An arginine on a loop just past the end of a helix is the landmark of this site on a HEPN domain-containing protein from Hyphomicrobiales. The starting nanobody meets it with a tryptophan, an aspartate and a backbone hydrogen bond, and also covers the neighbouring helices. All structures and binding effects described here are computed, not measured in a laboratory.

Target: MSSVTDLIALADEYFRAAQAESTGCKPGRPLSTAPFRLLCIHAIELYLNAFLRHAGEPAPAVRGLQHNLAARLQLTDRYGLVLRVKTRRHIEAVSENREYLVSRYAPEALQLSEINRLKSTLTEVRVKVVKMLARPVVIKPNDAALTASKKAKAEALA

Starting nanobody: EVQLVESGGGLVQPGGSLRLSCAASGFTFSSYFMSWVRQAPGKGLEWVATILFDDSFTDYVDSVKGRFTISRDNAKKSLYLQMNSLRAEDTAVYYCARLDDGNLRIDYRGQGTLVTVSS

Predicted starting complex, target first:
């Protein structure tokens, strides 16, 4: 199973690819946005996976969520990842509409995210996830609170 | 063998600047998050800054934001801390630290380099 830093490294590759692909999005050409959407949504999933693994979710449990971003959000909320309401609603919509997969095979898919919304959501998720990961546990008084949250989460899933 | 060797510490007046360096060896440097931590006399260890695989993300403790800059050079396997506008409360032993790739706790740190900010 991939380590937390392996997941971040992979997510960063998708993030970088999404940034490069954003210039290929053309107004009035909906299909031109499909690669950008796929890269963004997958990067979001990988950043959330890294956060959940760091928070103590075992690899099989995270893998068992498949592509369900809404389920990932519920778990990340329990571990204290704070996203703006607009970002939460967007990820829930992506999950409900299955935008990550089958919606991309239809030329007239109707439930697609705005490009700027995707950029904004991906950027916020990355920044907030890596910020939580970047502060080593050994240092701050909040270590006790984080540990209690992880314990409560593990007990809820058992 | 994992080794982290800090250098660049010294005595500096308030408002001055110093640049700390850390030479890393014995591991794939570019694959690890790296941090600077410090220990003031009689105090516990305090996290100062973290950099991911490159400079695409850096973060700092609030007391040093805007004054300190963490950077790395993966080709030279080196980590840096540029410290500007130094204050007496920045006086500490500064350690280069590697974050374990699984749990992101500090698993190795160097011997430290002393920074003294005094009139």
């Amino acid at each position: 199973m991939s380590s937390v830093t392996d997941l971040i490294a992979l997510a960063d590759e998708y993030f970088r690819a999404a940034q490069a692909e954003s210039t290929g999005c053309k107004p009035g050409r909906p299909l031109s946005t499909a690669p950008f959407r796929l890269l963004c949504i997958h990067a979001i999933e990988l950043y959330l996976n890294a956060f959940l693994r760091h928070a103590g979710e075992p690899a099989p449990a995270v893998r068992g969520l498949q592509h369900n971003l809404a389920a990932r959000l519920q778990l990340t909320d329990r571990y204290g990842l704070v996203l703006r309401v607009k970002t939460r609603r967007h990820i829930e919509a992506v999950s409900e509409n299955r935008e990550y997969l089958v919606s991309r095979y239809a030329p007239e898919a109707l439930q697609l995210s705005e490009i700027n919304r995707l950029k904004s959501t991906l950027t916020e998720v990355r920044v907030k996830v890596v910020k939580m990961l970047a502060r080593p546990v050994v240092i701050k008084p909040n270590d006790a609170a984080l540990t209690a949250s992880k314990k409560a989460k593990a007990e809820a899933l058992a | 063998e994992v080794q982290l060797v800090e250098s660049g510490g010294g005595l500096v007046q308030p408002g001055g600047s110093l640049r700390l360096s850390c030479a890393a060896s014995g591991f794939t440097f570019s694959s690890y998050f790296m941090s600077w931590v410090r220990q003031a006399p009689g105090k516990g260890l305090e996290w100062v800054a973290t950099i991911l695989f490159d400079d695409s993300f850096t973060d700092y403790v609030d007391s040093v934001k805007g004054r300190f800059t963490i950077s790395r050079d993966n080709a030279k396997k080196s980590l840096y801390l540029q410290m500007n506008s130094l204050r007496a409360e920045d006086t500490a032993v500064y350690y280069c630290a590697r974050l374990d790739d699984g749990n992101l706790r500090i698993d190795y740190r160097g011997q430290g380099t002393l920074v003294t900010v005094s009139s």

Residues are numbered sequentially along each chain, not by an antibody scheme, and the landmark is target R135. Each step is compared with the baseline, the best design up to that point.

In silico, F53→Y should raise affinity for the target. This CDR2 phenylalanine lies against target T5, I8 and A9. The tyrosine keeps the A9 contact and, as the pose shifts, forms a hydrogen bond to target D12. Pairing a hydroxyl with a carboxylate probably outweighs the packing given up. Y53 joins the baseline.

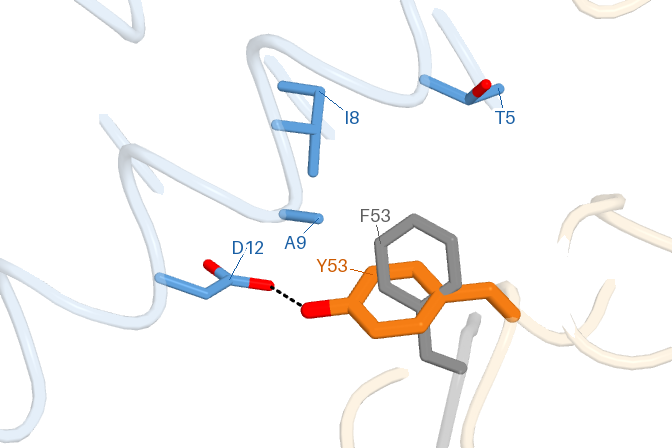
F53→Y, with the old side chain in gray, the new one in orange and target T5, I8, A9 and D12 in blue. Each close-up shows one of several predicted models, with close polar atoms joined by dashes; some don't hold up in repeat predictions, and the text doesn't count them.

Consider Y53→L, which is predicted to worsen binding sharply. The model finds no reliable placement for the variant, so there are no new contacts to read. Leucine has neither the ring that rests on target A9 nor the hydroxyl that reaches D12, and either loss could matter. Y53 stays.

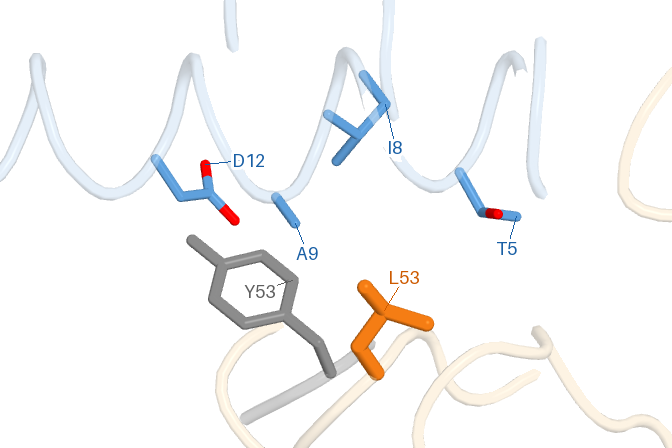
Y53→L beside target T5, I8, A9 and D12.

With T50→R, computed binding comes out far weaker than for the baseline. The CDR2 threonine sits against target A134 and hydrogen-bonds to its backbone. The arginine variant has no dependable pose, plausibly because a long, charged side chain cannot fit so close to the target's main chain.

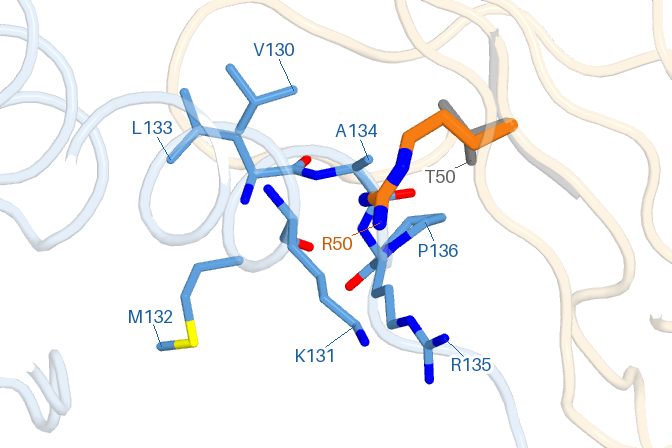
T50→R laid onto the earlier pose, along target residues V130 to P136.

Introducing F57→L + N103→H is expected to lower binding greatly. In the baseline, F57 of CDR2 covers target V130 and K131, while the backbone of N103 in CDR3 hydrogen-bonds to target H54. The variant does not dock convincingly. Leucine may cover too little of the helix, but the two changes cannot be judged separately.

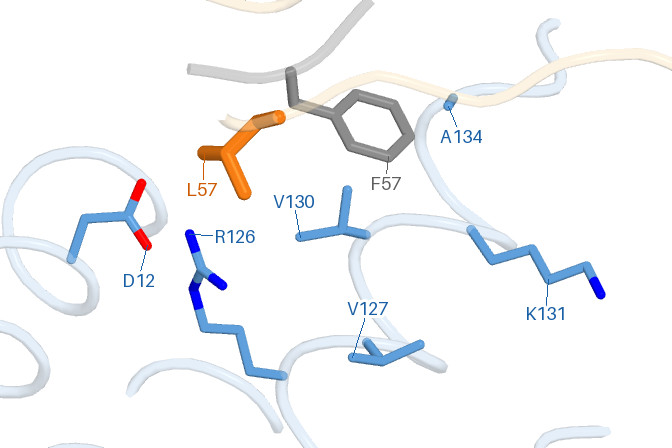
F57→L near target R126, V127, V130, K131 and A134.

Think of D59→G as a major downgrade to predicted binding. The CDR2 aspartate forms a salt bridge with target R135. Glycine removes that charge and makes the backbone more flexible, either of which could explain why no clear binding mode emerges.

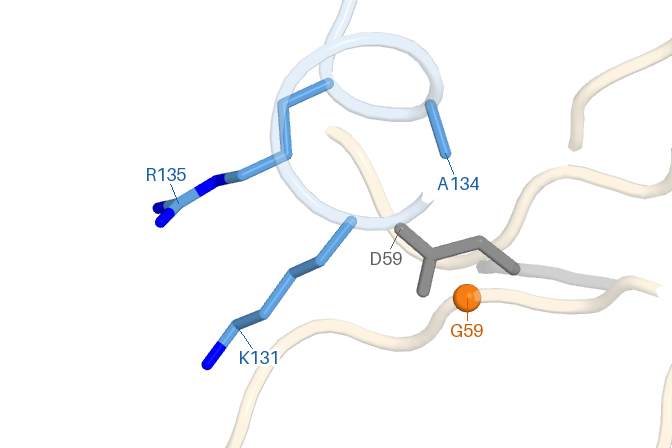
D59→G facing target K131, A134 and R135.

The model says F57→W weakens the interface severely. Phenylalanine fits against target V130 and K131, whereas the tryptophan variant cannot be placed with confidence. Aromatic character alone is apparently not enough, and the larger ring system may be too bulky here.

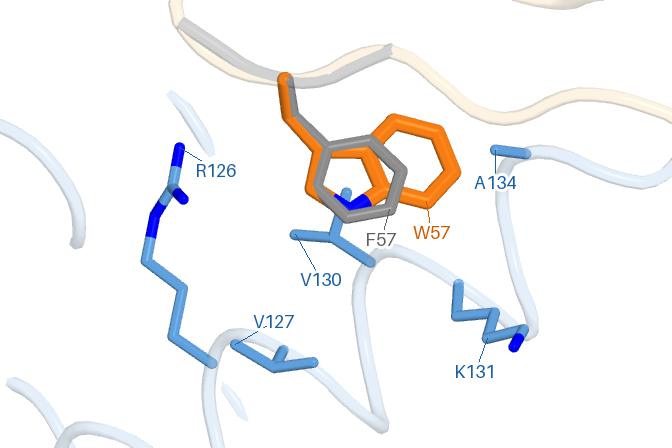
F57→W laid onto the earlier pose, near target V127, V130, K131 and A134.

In silico, D59→Q should lower affinity steeply. Glutamine can still form hydrogen bonds, but it cannot replace the salt bridge to target R135, and the pose becomes uncertain. Taken with the glycine result, this suggests that the negative charge matters at this position.

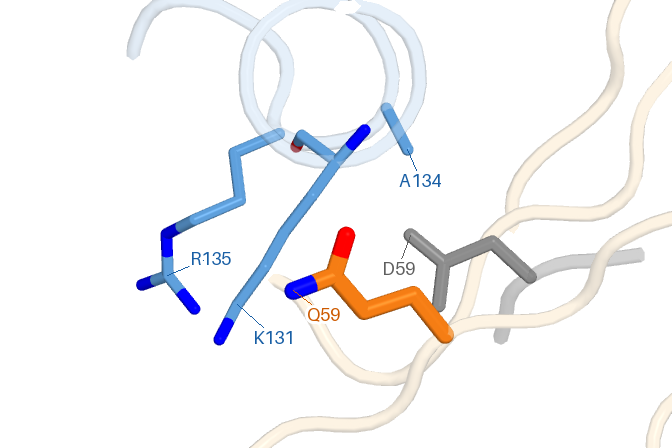
D59→Q beside target K131, A134 and R135.

Consider L52→N, which makes modelled binding much worse. This CDR2 leucine has a hydrophobic contact with target V130. Asparagine is similar in size but polar, and burying its amide against a valine is probably costly. No trustworthy complex results.

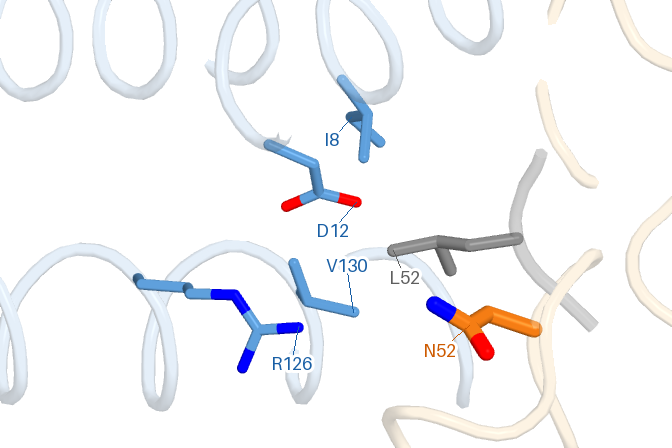
L52→N among target I8, D12, R126 and V130.

With S56→M + L104→Y, predicted binding falls far below the baseline. S56 in CDR2 hydrogen-bonds to target R126, and L104 in CDR3 nestles among target V4, H54 and L133. The variant has no settled pose. The missing serine hydroxyl, crowding by the tyrosine, or both could be responsible.

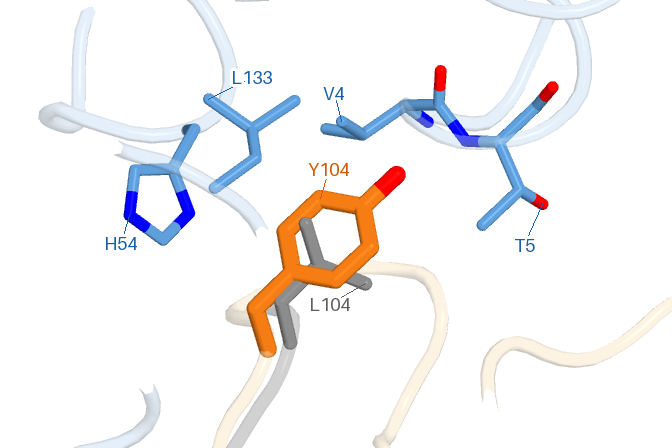
L104→Y laid onto the earlier pose, among target V4, T5, H54 and L133.

Introducing Y53→R + S56→R is predicted to reduce binding drastically. The pair replaces the side chains that hydrogen-bond to target D12 and R126, and the model can no longer position the nanobody reliably. Binder R56 might repel target R126, though this step does not isolate that effect.

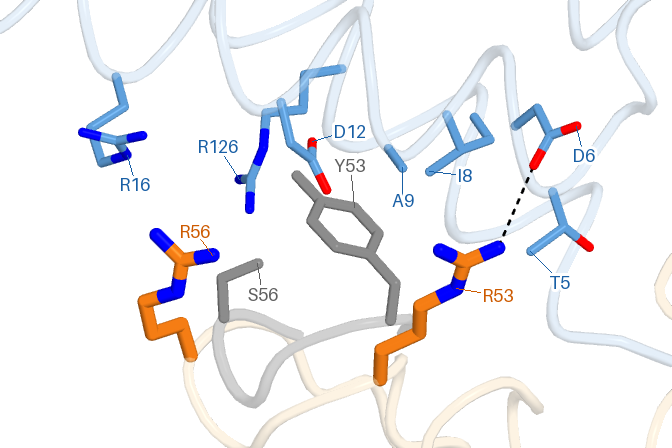
Y53→R + S56→R near target A9, D12, R16 and R126.

Think of S56→Y as a large downgrade to computed binding. Serine reaches target R126 with a very short side chain. Tyrosine also carries a hydroxyl but holds it much farther out, and the lack of a credible pose may reflect too little room for the ring.

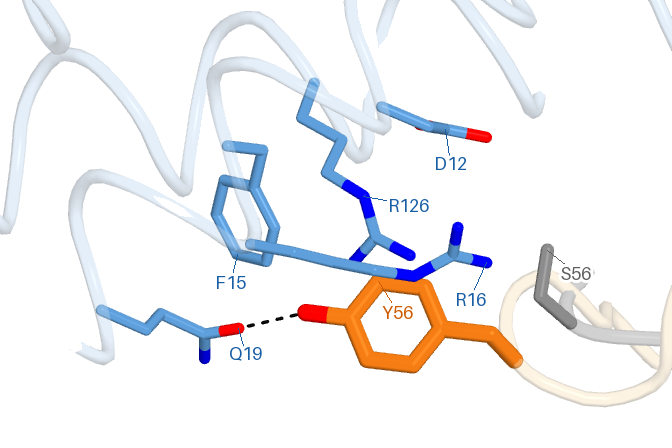
S56→Y near target D12, F15, R16, Q19 and R126.

The model says Y53→W greatly weakens the interface. Tryptophan rests on target T5, I8 and A9, as the original phenylalanine does, but loses the hydrogen bond to D12. Elsewhere, binder D101 gains a backbone hydrogen bond to target T5 while giving up its S3 contact and its main-chain bond with V4. The larger ring seems to cost a polar anchor and disturb CDR3 as well. The baseline keeps Y53.

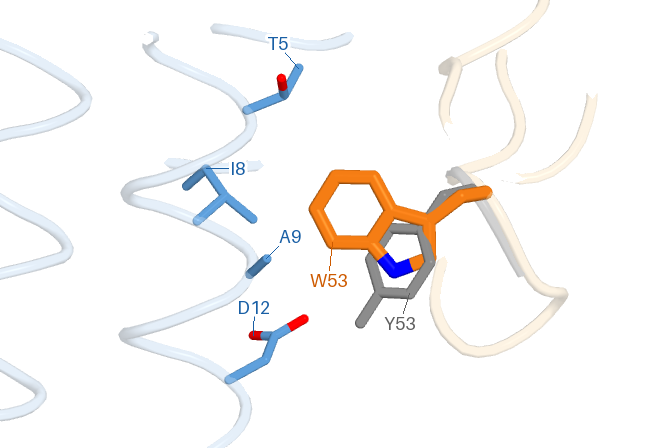
Y53→W beside target T5, I8, A9 and D12, with the old binder laid onto the new pose.

In silico, F33→N + S56→D should cut affinity heavily. F33 in CDR1 touches target T5, and binder S56 bonds to target R126. Although aspartate looks like a natural partner for that arginine, the variant yields no convincing complex. Losing the CDR1 ring could mask a benefit, or the aspartate could itself be harmful. The baseline still carries only F53→Y.

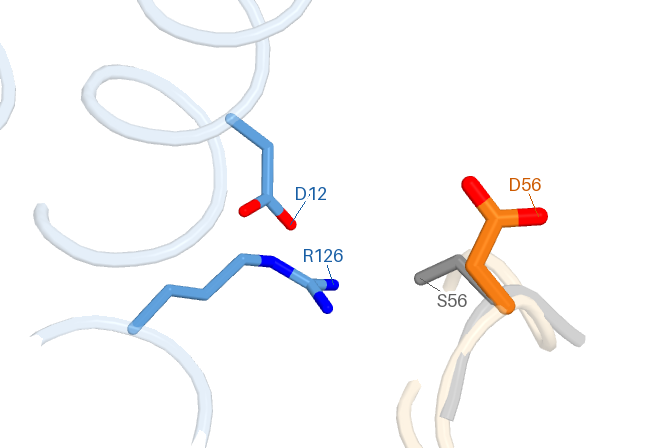
S56→D laid onto the earlier pose, near target D12 and R126.

Consider D101→S, which improves predicted binding. At this CDR3 position, serine keeps the main-chain hydrogen bonds with target V4 and T5 and still leans on T5. The pose shifts, the contact with target S3 goes, and binder N103 loses its backbone bond to target H54. These contacts do not explain the gain, though they suggest that the backbone does the main work here. S101 is carried forward.

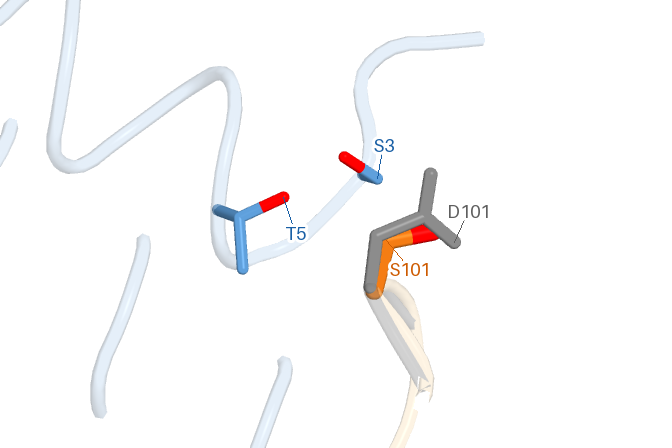
D101→S beside target S3 and T5, with the old binder laid onto the new pose.

With F33→W + G102→D, computed binding comes out stronger than for the baseline. In CDR1, tryptophan keeps the phenylalanine's contacts with target T5 and I8 and extends to L133 and A134. In CDR3, glycine only grazes target V4, whereas aspartate lies against S3, hydrogen-bonds to the V4 backbone and forms a salt bridge with target R53. Broader hydrophobic contact and the new charge pair are both plausible contributors, but neither is tested alone. Both changes enter the baseline.

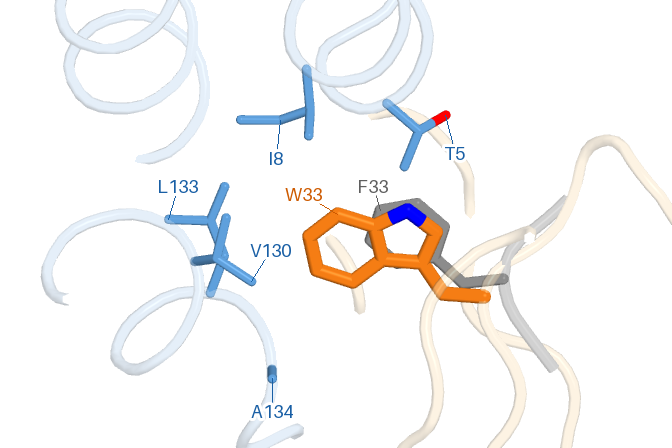
F33→W among target T5, I8, V130, L133 and A134.

Introducing D59→W is expected to lower binding. In this baseline, the aspartate forms salt bridges with target K131 and R135. Tryptophan instead lies against target K131 and A134, the pose moves, and binder Y60 loses its backbone hydrogen bond to R135. Binder K65 no longer sits near the like charge of target K131, but that relief and the new packing apparently do not repay the lost polar bonds. D59 stays.

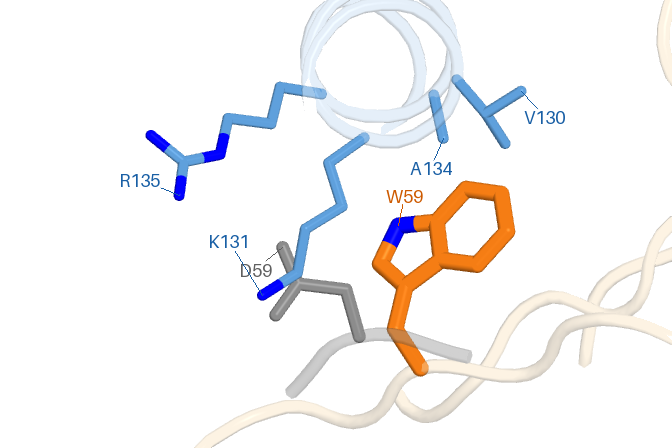
D59→W beside target V130, K131, A134 and R135.

The best design overall carries F33→W + F53→Y + D101→S + G102→D. It is predicted to bind far better than the starting nanobody, and its interface is modelled with confidence.

Final nanobody: EVQLVESGGGLVQPGGSLRLSCAASGFTFSSYWMSWVRQAPGKGLEWVATILYDDSFTDYVDSVKGRFTISRDNAKKSLYLQMNSLRAEDTAVYYCARLDSDNLRIDYRGQGTLVTVSS

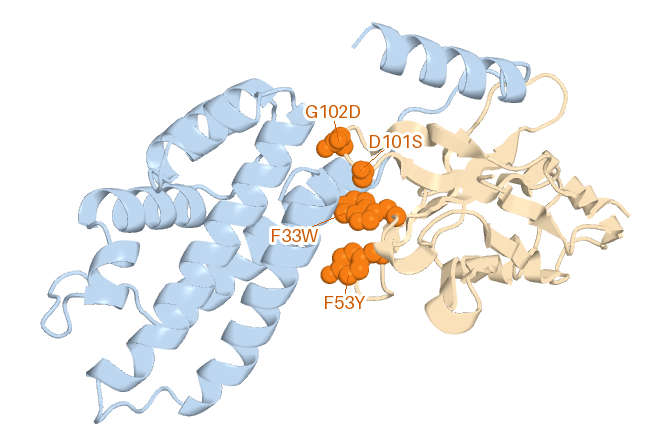
The final complex, with the target in pale blue, the binder in pale orange and the side chains that differ from the start as orange spheres.

The predictions favor a binder that covers the hydrophobic surface of the target's helices and pairs with the charges around it. Binder position 59 is best served by an aspartate facing target K131 and R135, and position 53 by a tyrosine that reaches target D12. Small hydroxyl side chains suit positions 50 and 56, next to target A134 and R126 respectively, while binder L52 and F57 cover target V130. In CDR3, serine is preferred to aspartate at 101, where the backbone pairs with target V4 and T5. Tryptophan at 33 and aspartate at 102 are favored as a pair, one spanning target I8 and L133 and the other meeting target R53.

The final model also places binder W47 on target R135 and P136, binder D54 in a salt bridge with target R16, and binder L104 on target H54 and L133, though no step isolates their contributions. The predictions argue against removing the charge at binder position 59, making 52 polar, adding bulk at 50, 56 or 57, and replacing the tyrosine at 53 with a side chain that only packs.